Student: The target is a YlxR domain-containing protein from an unclassified Helicobacter: MIKIRMCICCRKRHQQKSLLRLQVINGKLCEWTRNGRSFYVCNSCIVNKNYAHIICKIHKINSDDSLIKFLKETIFRWQKNNYQK

The starting minibinder, of 94 residues, is: MIVDRFAVKLSDGSWITAEVDSEAINLTETREEFGPPVYALDVITEENVDELESIIPEEIDKEEMNLPEEDLKKVIELGKKAKEAFKAYRKANQ

Folding the sequences together gives this model.
């Protein structure tokens, strides 16, 4: 069965496997740990919107250099694995 | 377009929302009743709504949340209301 999920940045629906899946644990943004609550961001929002600001506002976390580095590295790996083969 | 919305408050003070639109039911978690989504839980489409006795997917219990029994009952009832509203809308608009 194809799983569909909503991007929290634009609220549009996509196949789950086409979405970046993230989690907030103890106030820190991380990749989903295969347990607990998570959310999704689509590639269009990553490219065309200020997705990091939206995430930080929604989850009430500070946007600092370490968070931006995490996102850049995570997105690079994720896009390589899912879109740039 | 939104056809209907339902929400329940969980024991930890968070809310689960079922938003029914013309194409699907969106299950999300919010901090306030009908507030902006914080977590995206599930999307139930017309392809799978008839296959489910309950809208509570196994994935909410395994991957997304580990809800206490009383909260799970509330989410199950929410899902039934949303399924009824979605099917009623589709029947009226066929």
């Amino acid at each position: 069965m194809i799983k569909i999920r909503m991007c929290i940045c634009c609220r549009k629906r996509h196949q789950q496997k086409s979405l970046l899946r993230l989690q907030v644990i103890n106030g820190k943004l991380c990749e989903w740990t295969r347990n607990g609550r998570s959310f999704y961001v689509c590639n269009s929002c990553i490219v065309n919107k200020n997705y990091a600001h939206i995430i930080c506002k929604i989850h009430k976390i500070n946007s600092d250099d370490s968070l931006i580095k995490f996102l850049k590295e995570t997105i690079f790996r994720w896009q390589k694995n899912n879109y740039q083969k | 377009m939104i056809v209907d919305r339902f929400a329940v408050k969980l024991s930890d003070g968070s809310w689960i929302t079922a938003e029914v639109d013309s194409e699907a039911i969106n299950l999300t978690e919010t901090r306030e009743e009908f507030g902006p989504p914080v977590y995206a839980l599930d999307v139930i489409t017309e392809e799978n709504v008839d296959e489910l006795e309950s809208i509570i997917p196994e994935e909410i219990d395994k991957e997304e949340m580990n809800l206490p029994e009383e909260d799970l009952k509330k989410v199950i009832e929410l899902g039934k209301k949303a399924k009824e509203a979605f099917k009623a809308y589709r029947k009226a608009n066929q």

Where do they meet?

Tutor: Structures and outcomes here are all computed, with no binder made or assayed. The binder's fourth strand lies against target Ser38, Phe39 and Tyr40, reaching Ile4 on one side and Ile58 on the other. Acidic binder residues pair with the target's Lys3, Arg5, Arg11, Arg13 and Arg37. Each step mutates the best design so far, the reference.

Student: What does A40D do?

Tutor: Ala40, in that strand, shares a backbone hydrogen bond with target Ser38 and rests against Tyr40. The score hardly moves, so the reference stays. Aspartate adds contacts with target Arg5 and Met6, to no evident benefit.

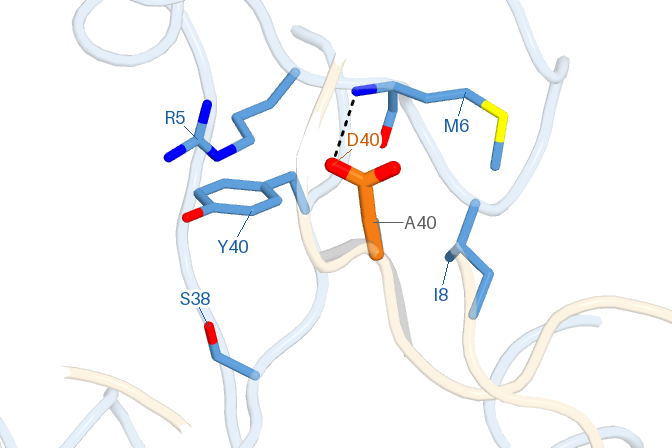
A40D, with the old side chain gray, the new one orange, and target Arg5, Met6, Ser38 and Tyr40 blue. Each close-up shows one of several predicted models, with close polar atoms joined by dashes; a bond that most other predictions lack is treated as absent in the text.

Student: And L41E, next door?

Tutor: Leu41 only grazes target Arg5. The calculation strongly disfavors the mutation. Glutamate grazes it too, so contacts don't explain this; perhaps leucine supports the binder's own fold.

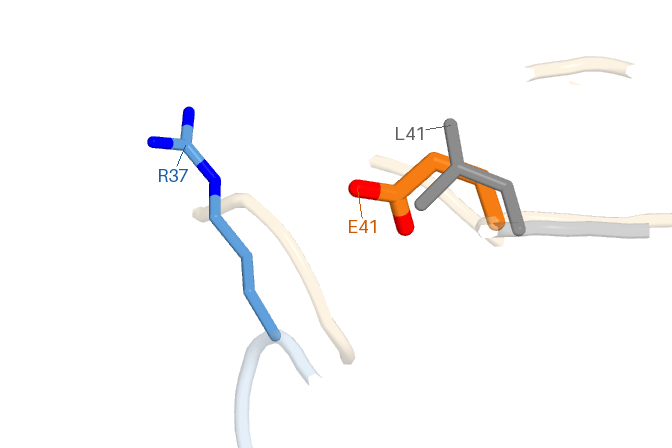
L41E, shown with target Arg37.

Student: What about E51D?

Tutor: Glu51, in a loop, brushes target Met1. Predicted binding is essentially unchanged. Aspartate makes no lasting contact, suggesting that touch matters little.

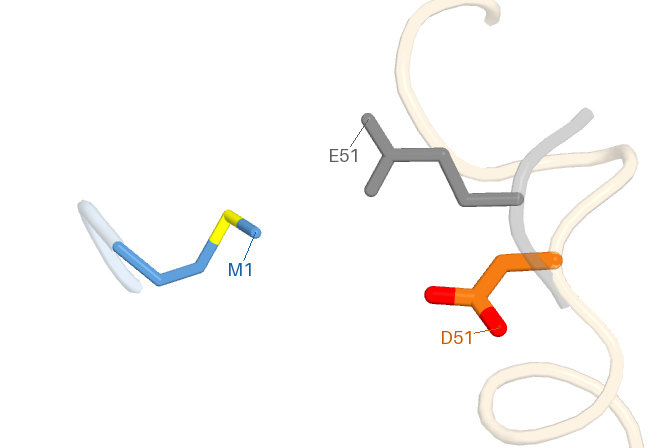
E51D, shown with target Met1.

Student: How does E29Q/E64K fare?

Tutor: Glu29, in the third strand, forms a salt bridge with target Arg37; Glu64, in the first helix, skims target Arg21, Gly36 and Arg37. The pair scores about level with the reference. Gln29 hydrogen-bonds to that same Arg37, and Lys64 meets target Asn35 and Gly36, possibly offsetting the lost bridge.

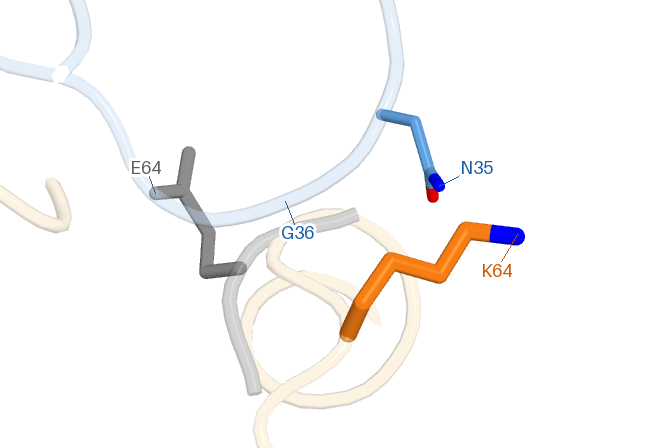
E64K near target Asn35 and Gly36, with the old binder overlaid on the new pose.

Student: And D21N/R31G?

Tutor: Asp21, in the second strand, pairs with target Arg13; loop residue Arg31 bonds to target Ile58's backbone and lies against Lys60. The variant is far inferior by the score. No reliable bound arrangement emerges; a lost salt bridge or a looser loop could be responsible.

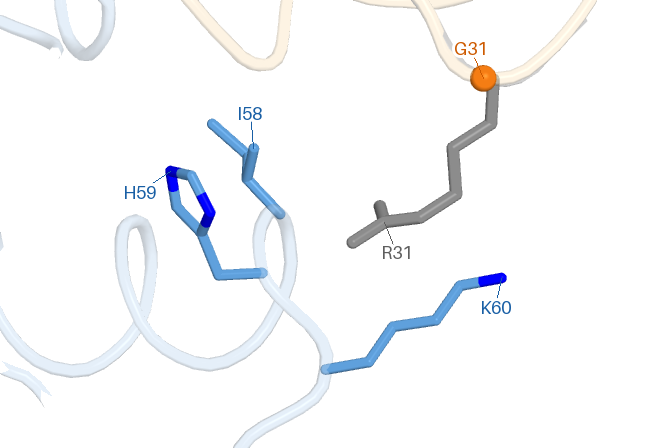
R31G, shown with target Ile58, His59 and Lys60.

Student: What happens with L41Q/E63Y?

Tutor: Leu41 and helix residue Glu63 lightly touch target Arg5 and Asn35, respectively. This is predicted to impair binding greatly. Tyr63 skims target Trp32 and Gly36, while contacts with target Arg13 and Tyr40 disappear elsewhere. Losing leucine is a suspect, given L41E.

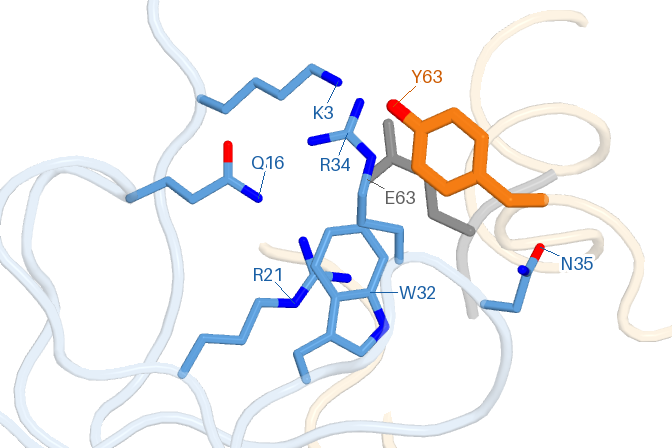
E63Y, shown with target Arg21, Trp32, Arg34 and Asn35.

Student: And D42E/Y89W?

Tutor: Asp42, in the fourth strand, bridges to target Arg5; Tyr89, in the second helix, has no persistent target contact. The calculation is indifferent. Glu42 keeps the charge and the bridge, and Trp89 stays unengaged, though binder Glu19 loses target Arg11.

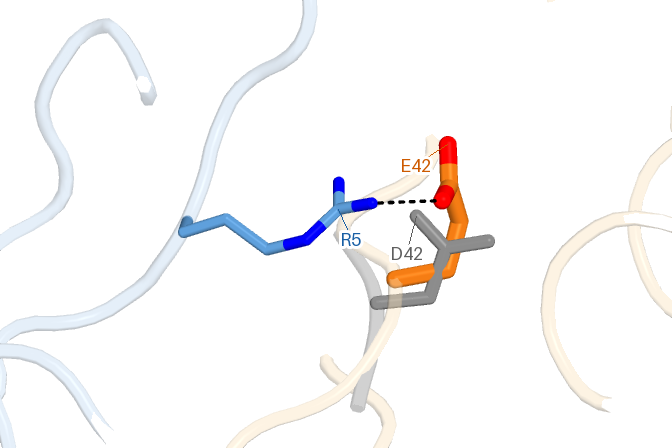
D42E, shown with target Arg5.

Student: What of E23R/Y39H?

Tutor: Loop residue Glu23 pairs with target Arg13, and Tyr39 lies across target Arg37, Ser38, Phe39 and His59. The score is about the same. Arg23 loses the pairing and His39 loses only target Phe39, so both contacts seem dispensable.

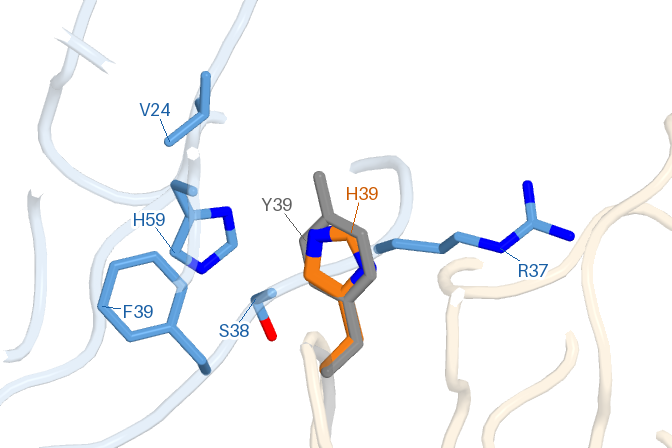
Y39H, shown with target Arg37, Ser38, Phe39 and His59.

Student: And E64Q?

Tutor: Glu64 has those faint contacts with target Arg21, Gly36 and Arg37. The mutation is predicted to improve binding and becomes the reference. Gln64 also brushes target Ser38 and Tyr40. An amide, which both donates and accepts hydrogen bonds, may suit this backbone, though such light contacts prove little.

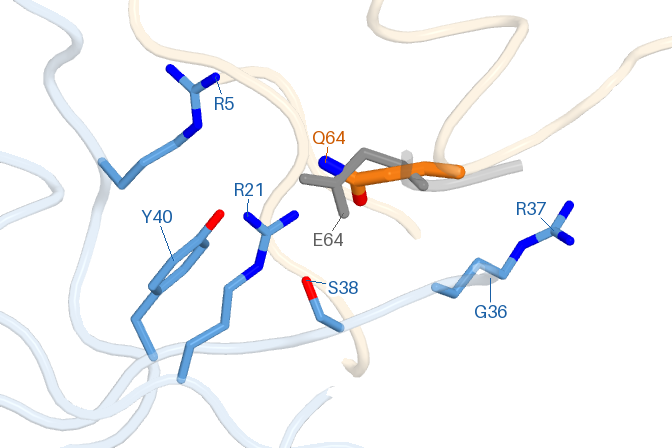
E64Q, shown with target Arg21, Gly36, Arg37, Ser38 and Tyr40.

Student: How about E19Y/R31N/M65E?

Tutor: Glu19, in the second strand, pairs with target Arg11, Arg31 bonds to target Ile58, and helix residue Met65 leans on target Arg37. The trio is inferior by the score. Tyr19 and Glu65 disengage, and Asn31 scarcely reaches its partner. Any of these losses might matter.

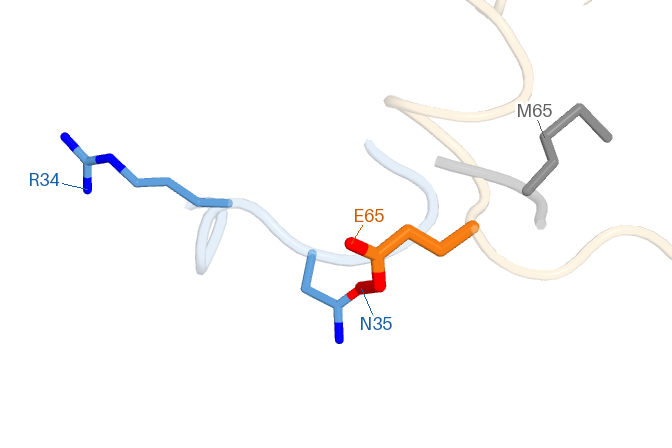
M65E near target Arg34 and Asn35, with the old binder overlaid on the new pose.

Student: What does V43E do?

Tutor: Val43, in the fourth strand, nestles among target Ile4, Arg5 and Arg13. The calculation heavily disfavors glutamate, and finds no convincing complex. Despite the arginines, this spot probably needs compact, nonpolar packing.

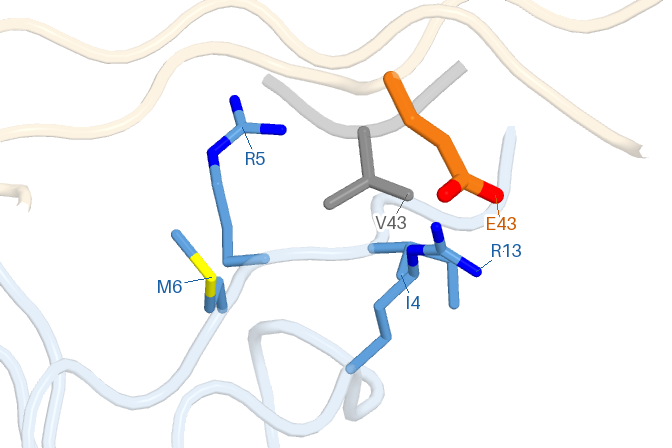
V43E, shown with target Ile4, Arg5, Met6 and Arg13.

Student: And R31Y/D42V/K87E?

Tutor: Arg31 bonds to target Ile58, Asp42 pairs with target Arg5, and Lys87, in the second helix, has no stable partner. This is superior by the score, and all three carry forward. Tyr31 rests on target Lys60 and Val42 on target Arg5, while Glu87 stays free. Packing along those long side chains may help, but no mutation is isolated.

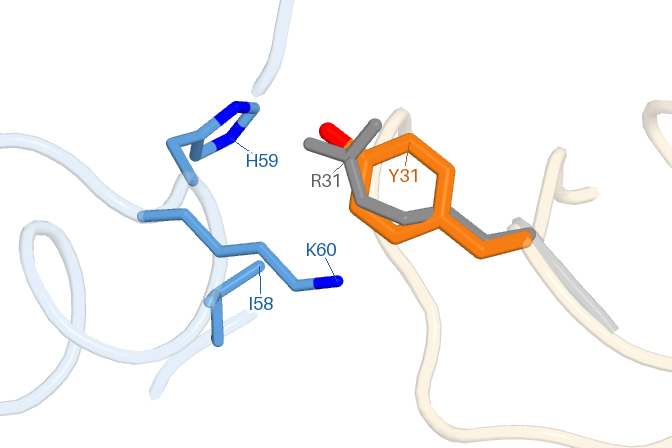
R31Y, shown with target Ile58, His59 and Lys60.

Student: What about P36S/L41A/V42T?

Tutor: Loop residue Pro36 brushes target Arg11; Leu41 grazes target Arg5, which Val42 presses against. Predicted binding is greatly impaired. Ser36 loses contact, Ala41 still grazes, and Thr42 hydrogen-bonds to the arginine, while the first helix loses contacts with target Gly36. Removing leucine's bulk may again be costly.

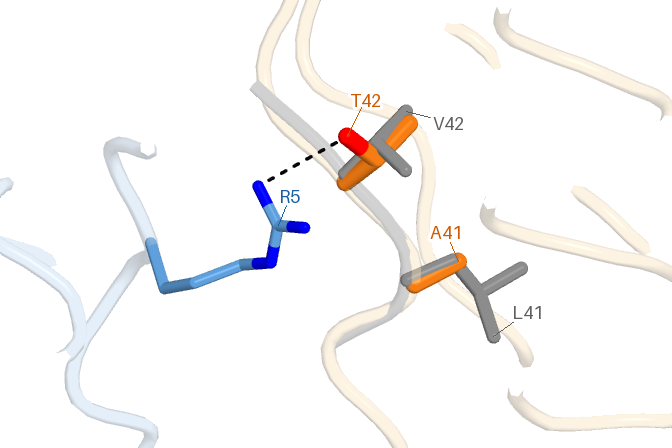
V42T and L41A, shown with target Arg5.

Student: And L41D/V43D?

Tutor: Both adjoin target Arg5, with Val43 also against target Ile4 and Arg13. The result is far inferior by the score, with no dependable placement. That fits the glutamate results: neither position appears to accept an acid.

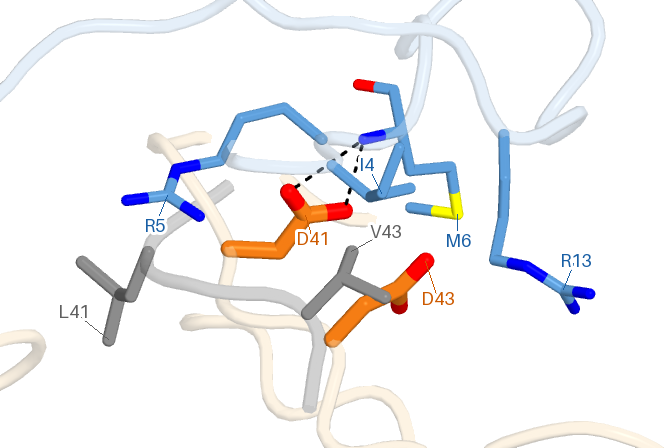
V43D and L41D, shown with target Ile4, Arg5, Met6 and Arg13.

Student: How does N26Y/Y31F do?

Tutor: Asn26, in the third strand, hydrogen-bonds to target Arg13, and Tyr31 rests on target Lys60. The scores are roughly tied, so the reference stands. Phe31 keeps the packing. Tyr26 keeps the bond and adds target Met6, but binder Asp21 and Ala24 lose target Arg13, perhaps an even trade.

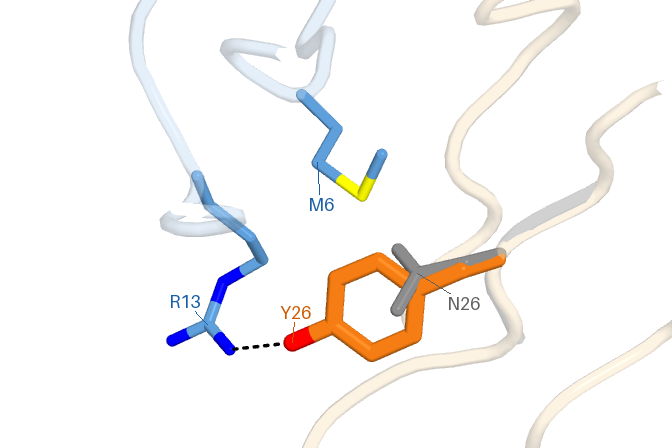
N26Y, shown with target Met6 and Arg13.

Student: And V38L?

Tutor: Val38, in the fourth strand, touches target Ile58 and makes a backbone hydrogen bond with His59. The calculation disfavors leucine. It keeps both and adds packing on that histidine, so contacts give no explanation; valine's branched shape may suit the strand better.

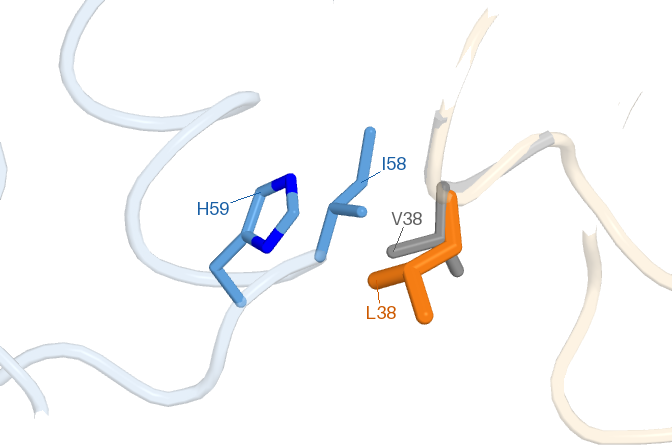
V38L, shown with target Ile58 and His59.

Student: What of V43A/Q64E?

Tutor: Val43 sits among target Ile4, Arg5 and Arg13; Gln64 now meets target Gly36 and the Arg37 backbone. The pair is predicted to impair binding severely. Ala43 loses target Arg5, and the strand's backbone bond to target Ser38 goes. Glu64 gains salt bridges to target Arg5 and Arg21, which apparently cannot compensate.

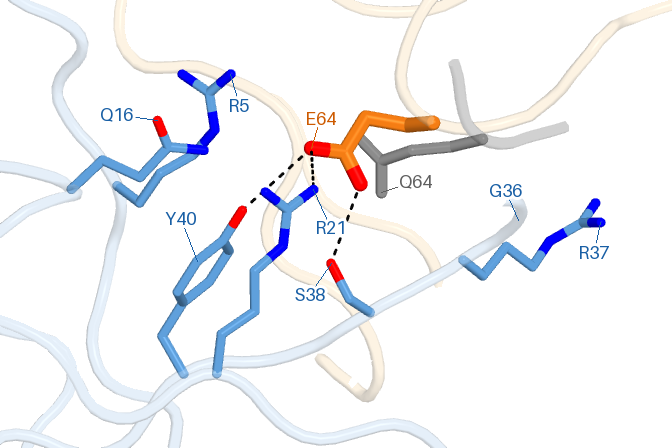
Q64E, shown with target Arg5, Arg21, Arg37 and Tyr40.

Student: And Y31K/A40Q?

Tutor: Tyr31 lies on target Lys60, and Ala40 meets target Ser38 and Tyr40. The calculation favors this pair, making it the reference. Gln40 keeps those contacts and adds target Arg5 and Met6, while Gln64 gains a hydrogen bond to target Ser38. Lys31 sits near a like charge, target Lys60, so Gln40 seems the likelier contributor. Yet Asp40 makes similar contacts without benefit, so the cause remains open.

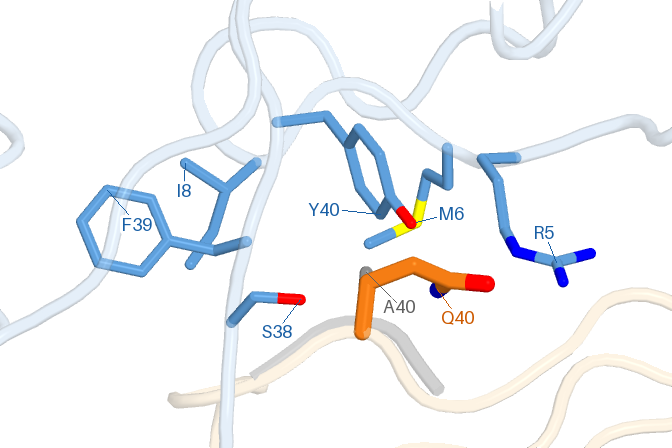
A40Q, shown with target Arg5, Met6, Ser38 and Tyr40.

Student: Which design is best overall?

Tutor: That one, carrying R31K/A40Q/D42V/E64Q/K87E. It is far superior to the start by the score, with a confidently predicted interface: MIVDRFAVKLSDGSWITAEVDSEAINLTETKEEFGPPVYQLVVITEENVDELESIIPEEIDKEQMNLPEEDLKKVIELGKKAKEAFEAYRKANQ

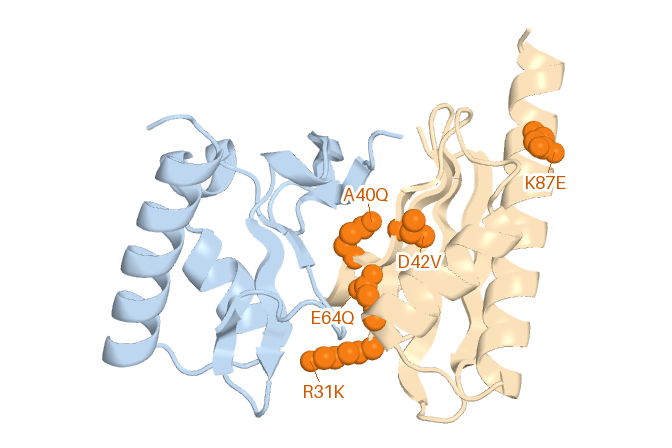
The final complex, target pale blue and binder pale orange, with mutated side chains as orange spheres.

Student: What does this target want from a binder?

Tutor: The predictions favor a strand bonded to target Ser38's backbone, with compact Val38 against target Ile58 and Val43 among target Ile4, Arg5 and Arg13. Between them, the best design has an aromatic ring at 39, glutamine at 40, leucine at 41 and valine at 42. Neutral Gln64 is favored beside target Gly36 to Ser38, while binder acids at 12, 21, 29, 59 and 63 pair with the surrounding arginines.

The predictions argue against acids at 41 or 43 and leucine at 38. Every variant lacking Leu41 scores far lower, although it hardly meets the target. Even on this basic surface, extra salt bridges seem a poor exchange for the strand's packing.